# Side-chain choices for a nanobody against a pentatricopeptide repeat protein

A helical surface that mixes nonpolar patches with charged side chains poses a chemical problem: a binder must cover the patches without stripping water from charges it cannot pair. Here the surface belongs to a pentatricopeptide repeat-containing protein from flowering plants (Mesangiospermae), possibly one domain of it.

Target sequence: MLLYGCPPNVVTLLSLIDGYCRIGWVDHGLDLLHEMKARHVPANLYTFSVLISALCKSNRLQEAHNLLRLLKQSDIVPQSFVYNPVIDGYCKSGNIDEANALVAEMEEKGKPDKLTFTILIIGHCMKGRTPEAIGIFYRMLEAGCTPDDITIRTLSSCLLKAGMPSEASHIKETIFENQSTLLKKSYHESINSDKSIPVH

Starting nanobody: EVQLVESGGGVVQPGGSLRLSCAASGFRFKNAMISWVRQAPGKGPEWVSSIVLIRGFTMYADSVKGRFTISRDNSKNTLYLQMNSLRPEDTALYYCAKDLIFSFSLRRSSQGTLVTVSS

Backbone model:
Amino acid sequence: MLLYGCPPNVVTLLSLIDGYCRIGWVDHGLDLLHEMKARHVPANLYTFSVLISALCKSNRLQEAHNLLRLLKQSDIVPQSFVYNPVIDGYCKSGNIDEANALVAEMEEKGKPDKLTFTILIIGHCMKGRTPEAIGIFYRMLEAGCTPDDITIRTLSSCLLKAGMPSEASHIKETIFENQSTLLKKSYHESINSDKSIPVH
Amino acid sequence: EVQLVESGGGVVQPGGSLRLSCAASGFRFKNAMISWVRQAPGKGPEWVSSIVLIRGFTMYADSVKGRFTISRDNSKNTLYLQMNSLRPEDTALYYCAKDLIFSFSLRRSSQGTLVTVSS
């Protein structure tokens, strides 16, 4: 890009950053981000998300975290899809306390999504942090998110290894009971909006 | 809006006992996991004990196993932490938390109750 006689526009710079990241040339993408800053060309949320994800895939978590901090200093509100790769990277590297700190920050600015809960349950199970994994599971259910089969199997295995076979055997029942409760609440809210229906 | 109110803290000698209470409201008590967490002066939060209310399952940190007992009274929506054989290193601000990881965040839902173990 820098070999051309005209400076590239924002769209061209963003496309090049994405292209470099896809082929694993993360440092070239970072160089372009620095050039955008030097030219006072604003980077957007998706530019940061591409670079952050590429850094996480390259196991450069501290650099990815630093980009997340830089994004937070701007007018752009970070979203779960930008946080999740960094949280996942910290979980997989065994730095659970760093992952938890990011989740606390994420709650302040936004809301964890289903992928966030999944990453955290699996990460805590892999490190033997069983009380935390169980707590995240119940928070996931309260948020109306349903664990996938991989998450259920991982949590069940974690509970069995921790000597908790009774809780492991009841995971699916707990999910079913929670879904039934949410369904009943939605039904009652619908009925209560009809003034002609008596309430006990 | 979750509300958790702790009480029962105080000053006690080593080897003594205290019983902490956590009055809970603003959520479905039956389907929750509630934890006791403590924070000593100048240190980060430390998980102490948890109870899964729907099954009555309890968990304890290694540092308190055999000395502390978590329990509940569903009719009063209240949790208890019976603390026996107290040691100076148990000195901390104790608070209860609904979701372990999110209650570790920079914002707590309650003020906690202070336990001081000193001779």
């Amino acid at each position: 890009m820098l070999l051309y006689g005209c400076p590239p526009n924002v769209v061209t710079l963003l496309s090049l950053i994405d292209g470099y990241c896809r082929i694993g040339w993360v440092d070239h993408g970072l160089d372009l981000l620095h050039e955008m800053k030097a030219r006072h060309v604003p980077a957007n949320l998706y530019t940061f998300s591409v670079l952050i994800s590429a850094l996480c895939k390259s196991n450069r978590l501290q650099e990815a975290h630093n980009l997340l901090r830089l994004l937070k200093q701007s007018d752009i509100v970070p979203q779960s899809f930008v946080y999740n790769p960094v949280i996942d990277g910290y979980c997989k590297s065994g730095n659970i306390d760093e992952a938890n700190a990011l989740v606390a920050e994420m709650e302040e600015k936004g809301k964890p999504d289903k992928l966030t809960f999944t990453i955290l349950i699996i990460g805590h199970c892999m490190k033997g942090r069983t009380p935390e994994a169980i707590g995240i599971f119940y928070r996931m259910l309260e948020a109306g998110c349903t664990p996938d089969d991989i998450t259920i199997r991982t949590l069940s295995s974690c509970l069995l290894k921790a000597g908790m076979p009774s809780e492991a055997s009841h995971i699916k029942e707990t999910i079913f009971e929670n879904q039934s409760t949410l369904l009943k609440k939605s039904y009652h809210e619908s009925i209560n909006s009809d003034k002609s229906i008596p309430v006990h | 809006e979750v509300q958790l109110v702790e009480s029962g803290g105080g000053v006690v000698q080593p080897g003594g006992s205290l019983r902490l209470s956590c009055a809970a409201s603003g959520f479905r008590f039956k389907n929750a996991m509630i934890s006791w967490v403590r924070q000593a002066p100048g240190k980060g939060p430390e998980w102490v004990s948890s109870i899964v209310l729907i099954r009555g399952f309890t968990m304890y940190a290694d540092s308190v196993k055999g000395r502390f007992t978590i329990s509940r009274d569903n009719s009063k929506n209240t949790l208890y932490l019976q603390m026996n054989s107290l040691r100076p290193e148990d000195t901390a601000l104790y608070y209860c938390a609904k979701d372990l990881i999110f209650s570790f965040s920079l914002r707590r839902s309650s003020q906690g109750t202070l336990v001081t173990v000193s001779s």

All structures and outcomes come from comparing computed models, not from measurement. Numbering is sequential along each chain. Substituted residues belong to the binder, and the residues they contact belong to the target.

## Trial 1: Val52Phe and Phe102Tyr

Val52 rests against target Tyr138, and Phe102 against Val103, Glu107 and Arg139. Due to these substitutions, the predicted interaction is severely undermined. No reliable pose emerges. A ring may be too bulky at position 52, but the two effects cannot be separated.

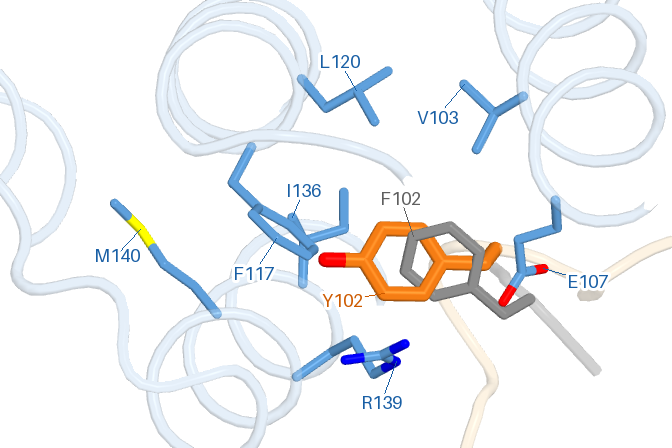
Phe102Tyr overlaid on the earlier pose near Val103, Glu107 and Arg139, with the old side chain gray, the new one orange and target residues blue. Only one of the repeated predictions is pictured each time, with dashes for its possible hydrogen bonds; the text counts only contacts that most of the models share.

## Trial 2: Leu100Glu and Ile101Gln

Leu100 touches target Pro131 and Glu132, while Ile101 sits among Asn100, His124 and Ile136. With both made polar, the binder is predicted to fall far short of the starting design. It cannot be placed with confidence, plausibly because nonpolar packing is lost and a negative charge approaches target Glu132.

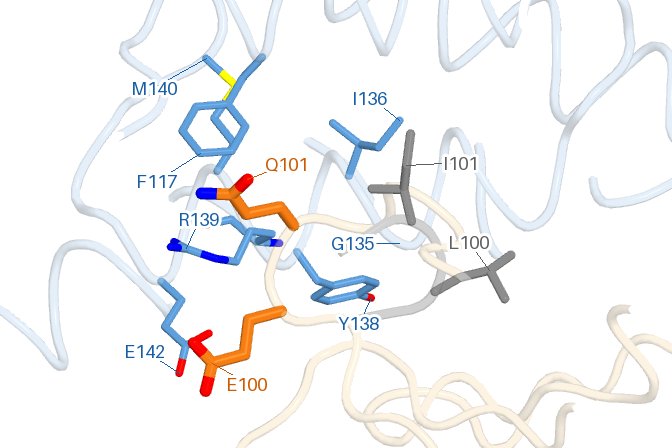
Leu100Glu and Ile101Gln on the earlier pose, with target Gly135, Ile136 and Arg139.

## Trial 3: Met59Leu and Leu100Arg

Met59 covers target Pro131, Ile134 and Met164, and Leu100 meets Pro131 and Glu132. There is reason to expect that this pair makes binding much weaker. The pose is uncertain. Although arginine could in principle pair with target Glu132, nonpolar fit around Pro131 may matter more.

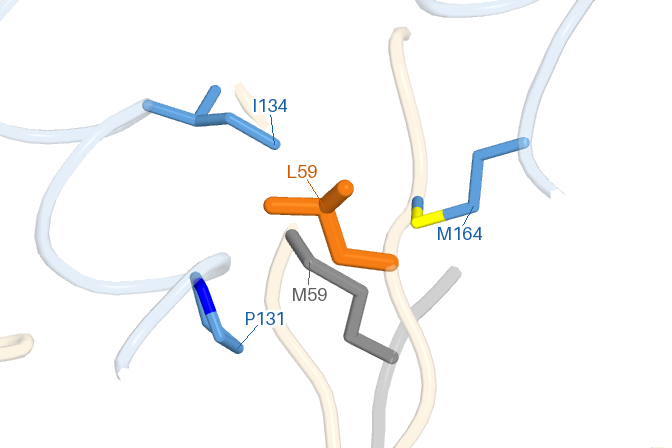
Met59Leu with target Pro131, Ile134 and Met164.

## Trial 4: Phe57Val and Ile101Phe

Phe57 has no lasting contact, whereas Ile101 lies against target Asn100, His124 and Ile136. For predicted binding, the pair is highly detrimental. No dependable complex results, and one possibility is that the space around binder position 101 cannot take a ring.

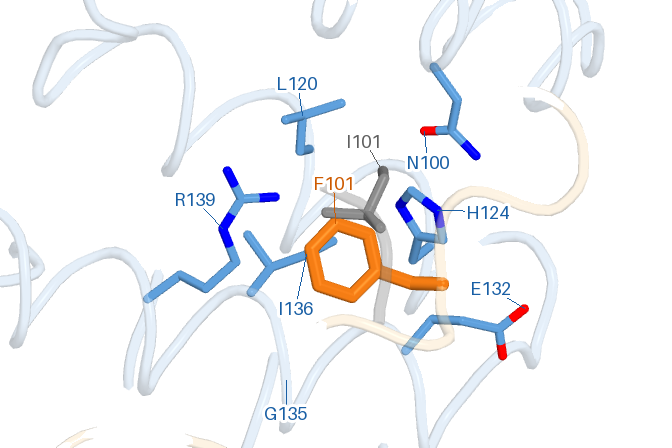
Ile101Phe with target Asn100, His124 and Ile136.

## Trial 5: Arg55Lys and Phe57Tyr

Arg55 leans on target His170 and Glu173 and forms salt bridges with Glu173 and Glu177, while Phe57 has no consistent partner. Due to these substitutions, the modelled interaction is undermined.

Lys55 keeps His170 and Glu177 but loses Glu173, and Tyr57 packs against and hydrogen-bonds to His170. The pose shifts: binder Met33 gains target Tyr138, but Met59 leaves Pro131 and Phe102 leaves Arg139. The gains apparently do not repay the losses.

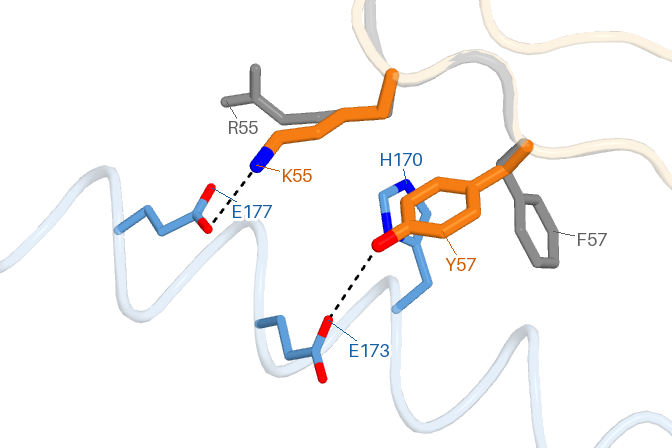
Arg55Lys and Phe57Tyr with target His170, Glu173 and Glu177, the old binder overlaid on the new pose.

## Trial 6: Ile54Trp and Met59Phe

Ile54 only grazes target Tyr138 and Glu177, and Met59 lies across Pro131, Ile134 and Met164. With both made aromatic, the modelled binder greatly underperforms the starting design. Its placement is unresolved. A rigid ring may follow that patch less well than flexible methionine does.

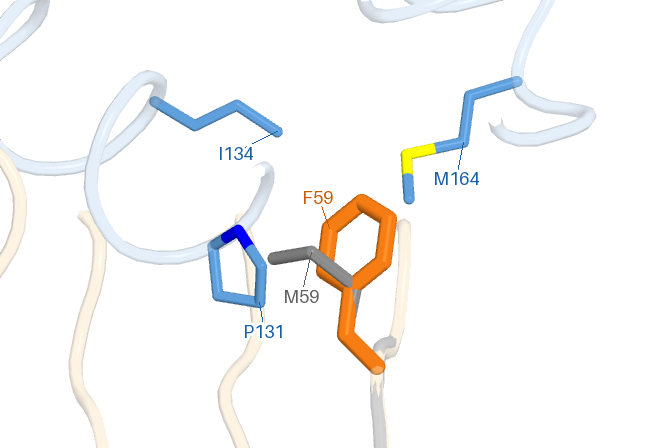
Met59Phe on the earlier pose, with target Pro131, Ile134 and Met164.

## Trial 7: Met33Gln and Leu100Arg

Met33 lies over target Ile134 and Gly135, and Leu100 over Pro131 and Glu132. These substitutions are expected to make binding far weaker. There is no trustworthy pose to inspect, but both put polar groups where nonpolar ones touch the helix, which probably makes burial costlier.

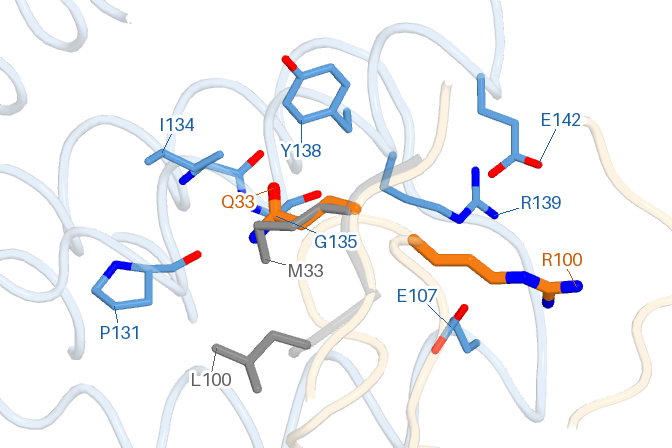
Met33Gln and Leu100Arg on the earlier pose, with target Pro131, Ile134 and Gly135.

## Trial 8: Arg55Ser and Ser103Phe

Arg55 touches target His170 and pairs with Glu173 and Glu177, while Ser103 has no stable contact. For predicted binding, the pair is beneficial, and both substitutions carry forward into the best design so far.

Ser55 merely brushes His170, and Phe103 finds no steady partner. In a shifted pose, binder Met33 gains target Tyr138, Met59 trades Pro131 and Met164 for Glu167, and Phe102 loses Arg139. Exposed salt bridges often contribute little, so the new seating may outweigh their loss, though neither substitution can be credited alone.

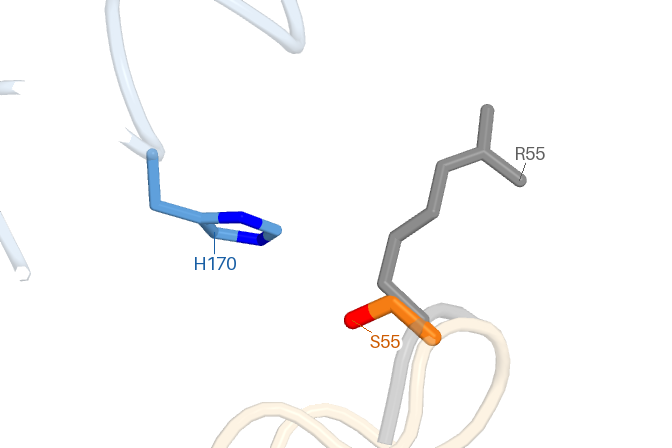
Arg55Ser with target His170, the old binder overlaid on the new pose.

## Trial 9: Val52Asp and Ile101Asn

Val52 contacts target Tyr138, and Ile101 now meets Glu132 as well as Asn100, His124 and Ile136. Due to these substitutions, the computed interaction is badly weakened. No convincing pose is found. Both side chains stay similar in size, which suggests that polarity is the problem.

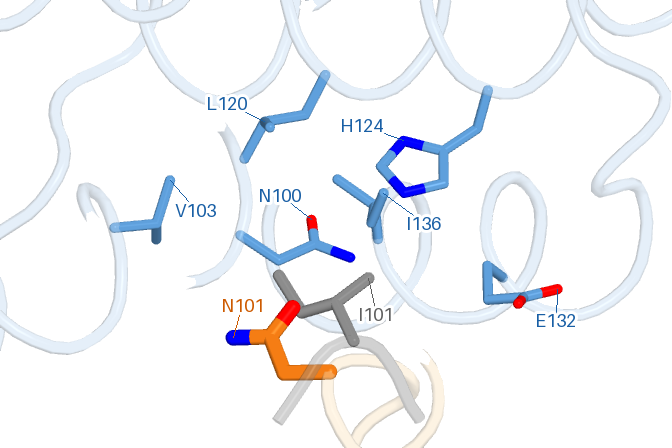
Ile101Asn on the earlier pose, with target Asn100, His124, Glu132 and Ile136.

## Trial 10: Leu53Trp and Ile54Lys

Neither Leu53 nor Ile54 touches the target consistently in the current pose. With both replaced, the binder is predicted to outperform the best design so far, and it takes that place. The new residues make no steady contact either, so contacts do not explain the gain.

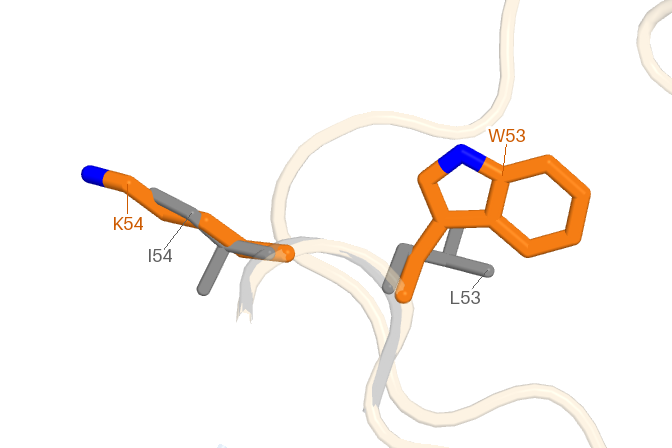
Leu53Trp and Ile54Lys, with no target residue near enough to draw.

## Trial 11: Phe57Thr and Leu100Trp

Phe57 now rests on target Glu167 and His170, and Leu100 on Pro131 and Glu132. There is reason to expect much weaker binding from this pair.

Thr57 hydrogen-bonds to Glu167 but loses His170, and Trp100 keeps only Glu132. The binder moves, gaining some contacts while its Met59 leaves target Glu167 and its Phe104 leaves Glu132. Threonine may be too short, tryptophan too large, or both.

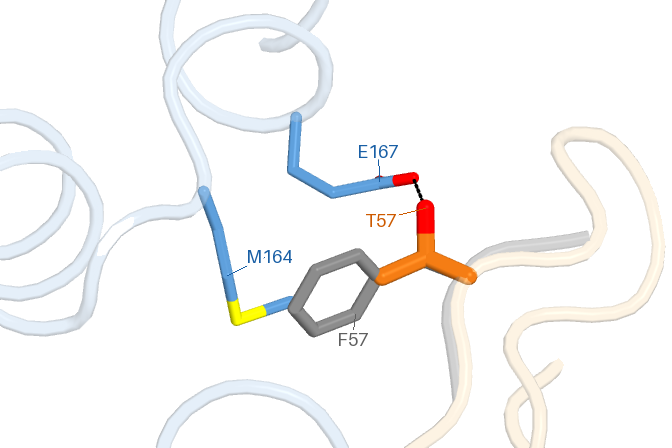
Phe57Thr with target Met164 and Glu167, the old binder overlaid on the new pose.

## Trial 12: Met33Glu and Phe104Tyr

Met33 spans target Ile134, Gly135 and Tyr138, and Phe104 touches Glu132. For modelled binding, these substitutions are strongly detrimental.

Glu33 stays on Ile134 and Gly135 and hydrogen-bonds to the Gly135 backbone, but loses Tyr138. Tyr104 retains Glu132. The likelier cost is a carboxylate on a largely nonpolar patch, where a hydrogen bond may not compensate for displaced water.

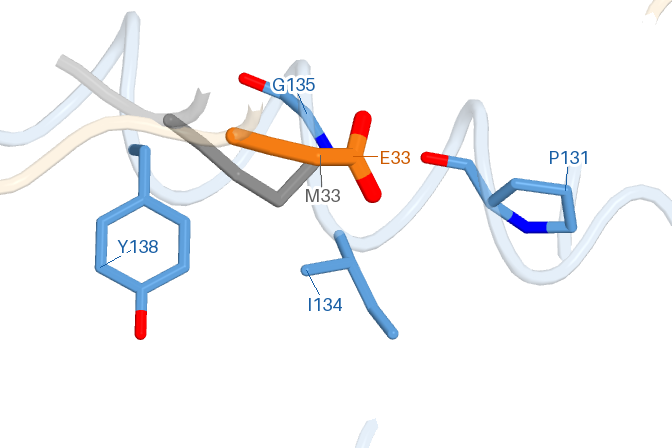
Met33Glu with target Ile134, Gly135 and Tyr138.

## Trial 13: Lys98Arg and Asp99Glu

Lys98 just reaches target Glu142, and Asp99 forms a salt bridge with Arg139. With these substitutions, the predicted interaction is essentially undisturbed, and they are not kept. Arg98 has no stable contact, while Glu99 preserves the bridge, suggesting that charge matters more than length there.

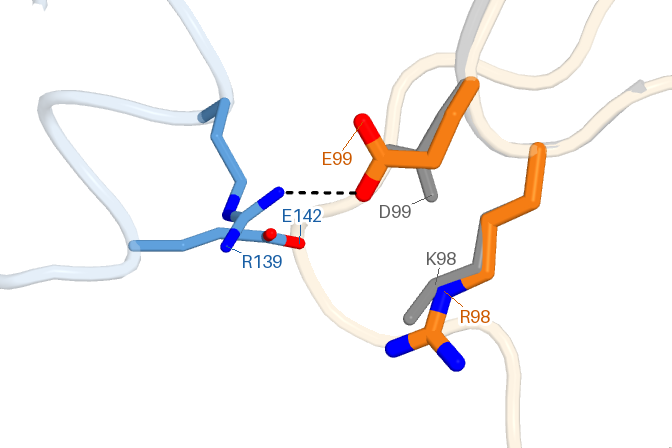
Lys98Arg and Asp99Glu with target Arg139 and Glu142.

## Trial 14: Phe57Thr and Phe102Tyr

Phe57 covers target Glu167 and His170, and Phe102 covers Val103, Ala104 and Glu107. With both replaced, the modelled binder underperforms the best design so far by a wide margin.

Thr57 touches Met164 and hydrogen-bonds to Glu167, again losing His170. Tyr102 contacts Val103 and Arg139 and hydrogen-bonds to Glu107. The pose shifts, with the same gains elsewhere as in trial 11, and binder Met59 again leaves target Glu167. This casts suspicion on the shared Phe57Thr.

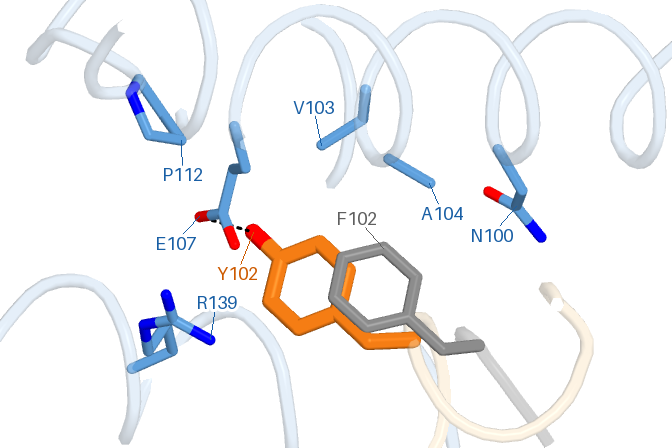
Phe102Tyr with target Val103, Glu107 and Arg139.

## Trial 15: Phe102Tyr and Arg108Leu

Phe102 sits against target Val103, Ala104 and Glu107, while Arg108 has no regular partner. This pair is expected to make binding stronger, and both substitutions are kept.

Tyr102 rests on Ala104 and hydrogen-bonds to Glu107, and Leu108 makes no steady contact. The hydroxyl plausibly satisfies the carboxylate, although an indirect effect of Leu108 cannot be excluded. Tyrosine is evidently acceptable here, which points to its partners in trials 1 and 14 as the likelier liabilities.

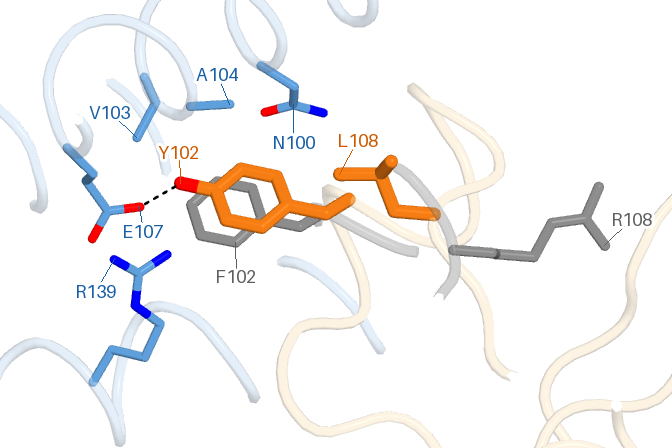
Phe102Tyr and Arg108Leu with target Val103, Ala104 and Glu107.

## Trial 16: Asn31Phe and Ile101Leu

Asn31 touches target Glu142, and Ile101 fits among Asn100, His124, Glu132 and Ile136. For predicted binding, the pair is sharply detrimental.

Phe31 moves to Thr174 and Asn178, and Leu101 loses His124 and Glu132. In the altered pose, binder Lys54 and Lys98 form salt bridges with target Glu177 and Glu142, but binder Phe57, Met59 and Phe104 lose His170, Glu167 and Glu132, respectively. Either the new ring or leucine's different branching may unseat the binder.

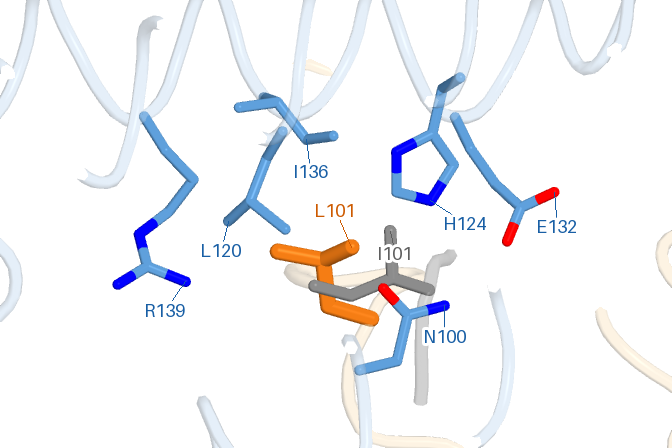
Ile101Leu with target Asn100, His124, Glu132 and Ile136.

## What the target asks of a binder

The best design overall is that of trial 15, predicted to bind far better than the start. It carries Leu53Trp, Ile54Lys, Arg55Ser, Phe102Tyr, Ser103Phe and Arg108Leu, and its interface is modelled with confidence.

Final sequence: EVQLVESGGGVVQPGGSLRLSCAASGFRFKNAMISWVRQAPGKGPEWVSSIVWKSGFTMYADSVKGRFTISRDNSKNTLYLQMNSLRPEDTALYYCAKDLIYFFSLRLSSQGTLVTVSS

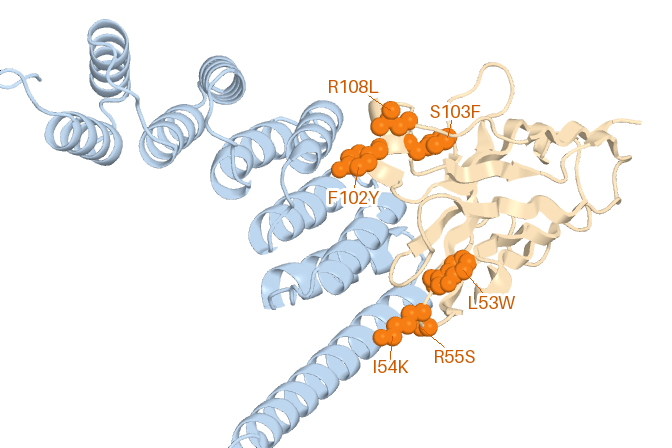
The final complex, with the target pale blue, the binder pale orange and side chains that differ from the start as orange spheres.

The predictions favor a closely fitted nonpolar center: binder Met33 on target Ile134, Gly135 and Tyr138; Val52 on Tyr138; Met59 on Ile134 and Glu167; Leu100 on Pro131 and Glu132; and Ile101 among Asn100, His124, Glu132 and Ile136.

Around it, they favor phenylalanine at binder position 57 against target Glu167 and His170, an acid at 99 for target Arg139, and tyrosine at 102 for target Glu107. A small residue suffices at 55. Binder Trp47 and Leu106 add packing, and Ser105 hydrogen-bonds to target Asp97, Asn100 and Arg129, but these three are never varied.

Because substitutions come in pairs, each positional preference is an inference. Taken together, the predictions favor keeping charges, polar groups and larger rings out of binder positions 33, 52, 59, 100 and 101, and avoiding trades of close packing for an extra hydrogen bond or salt bridge.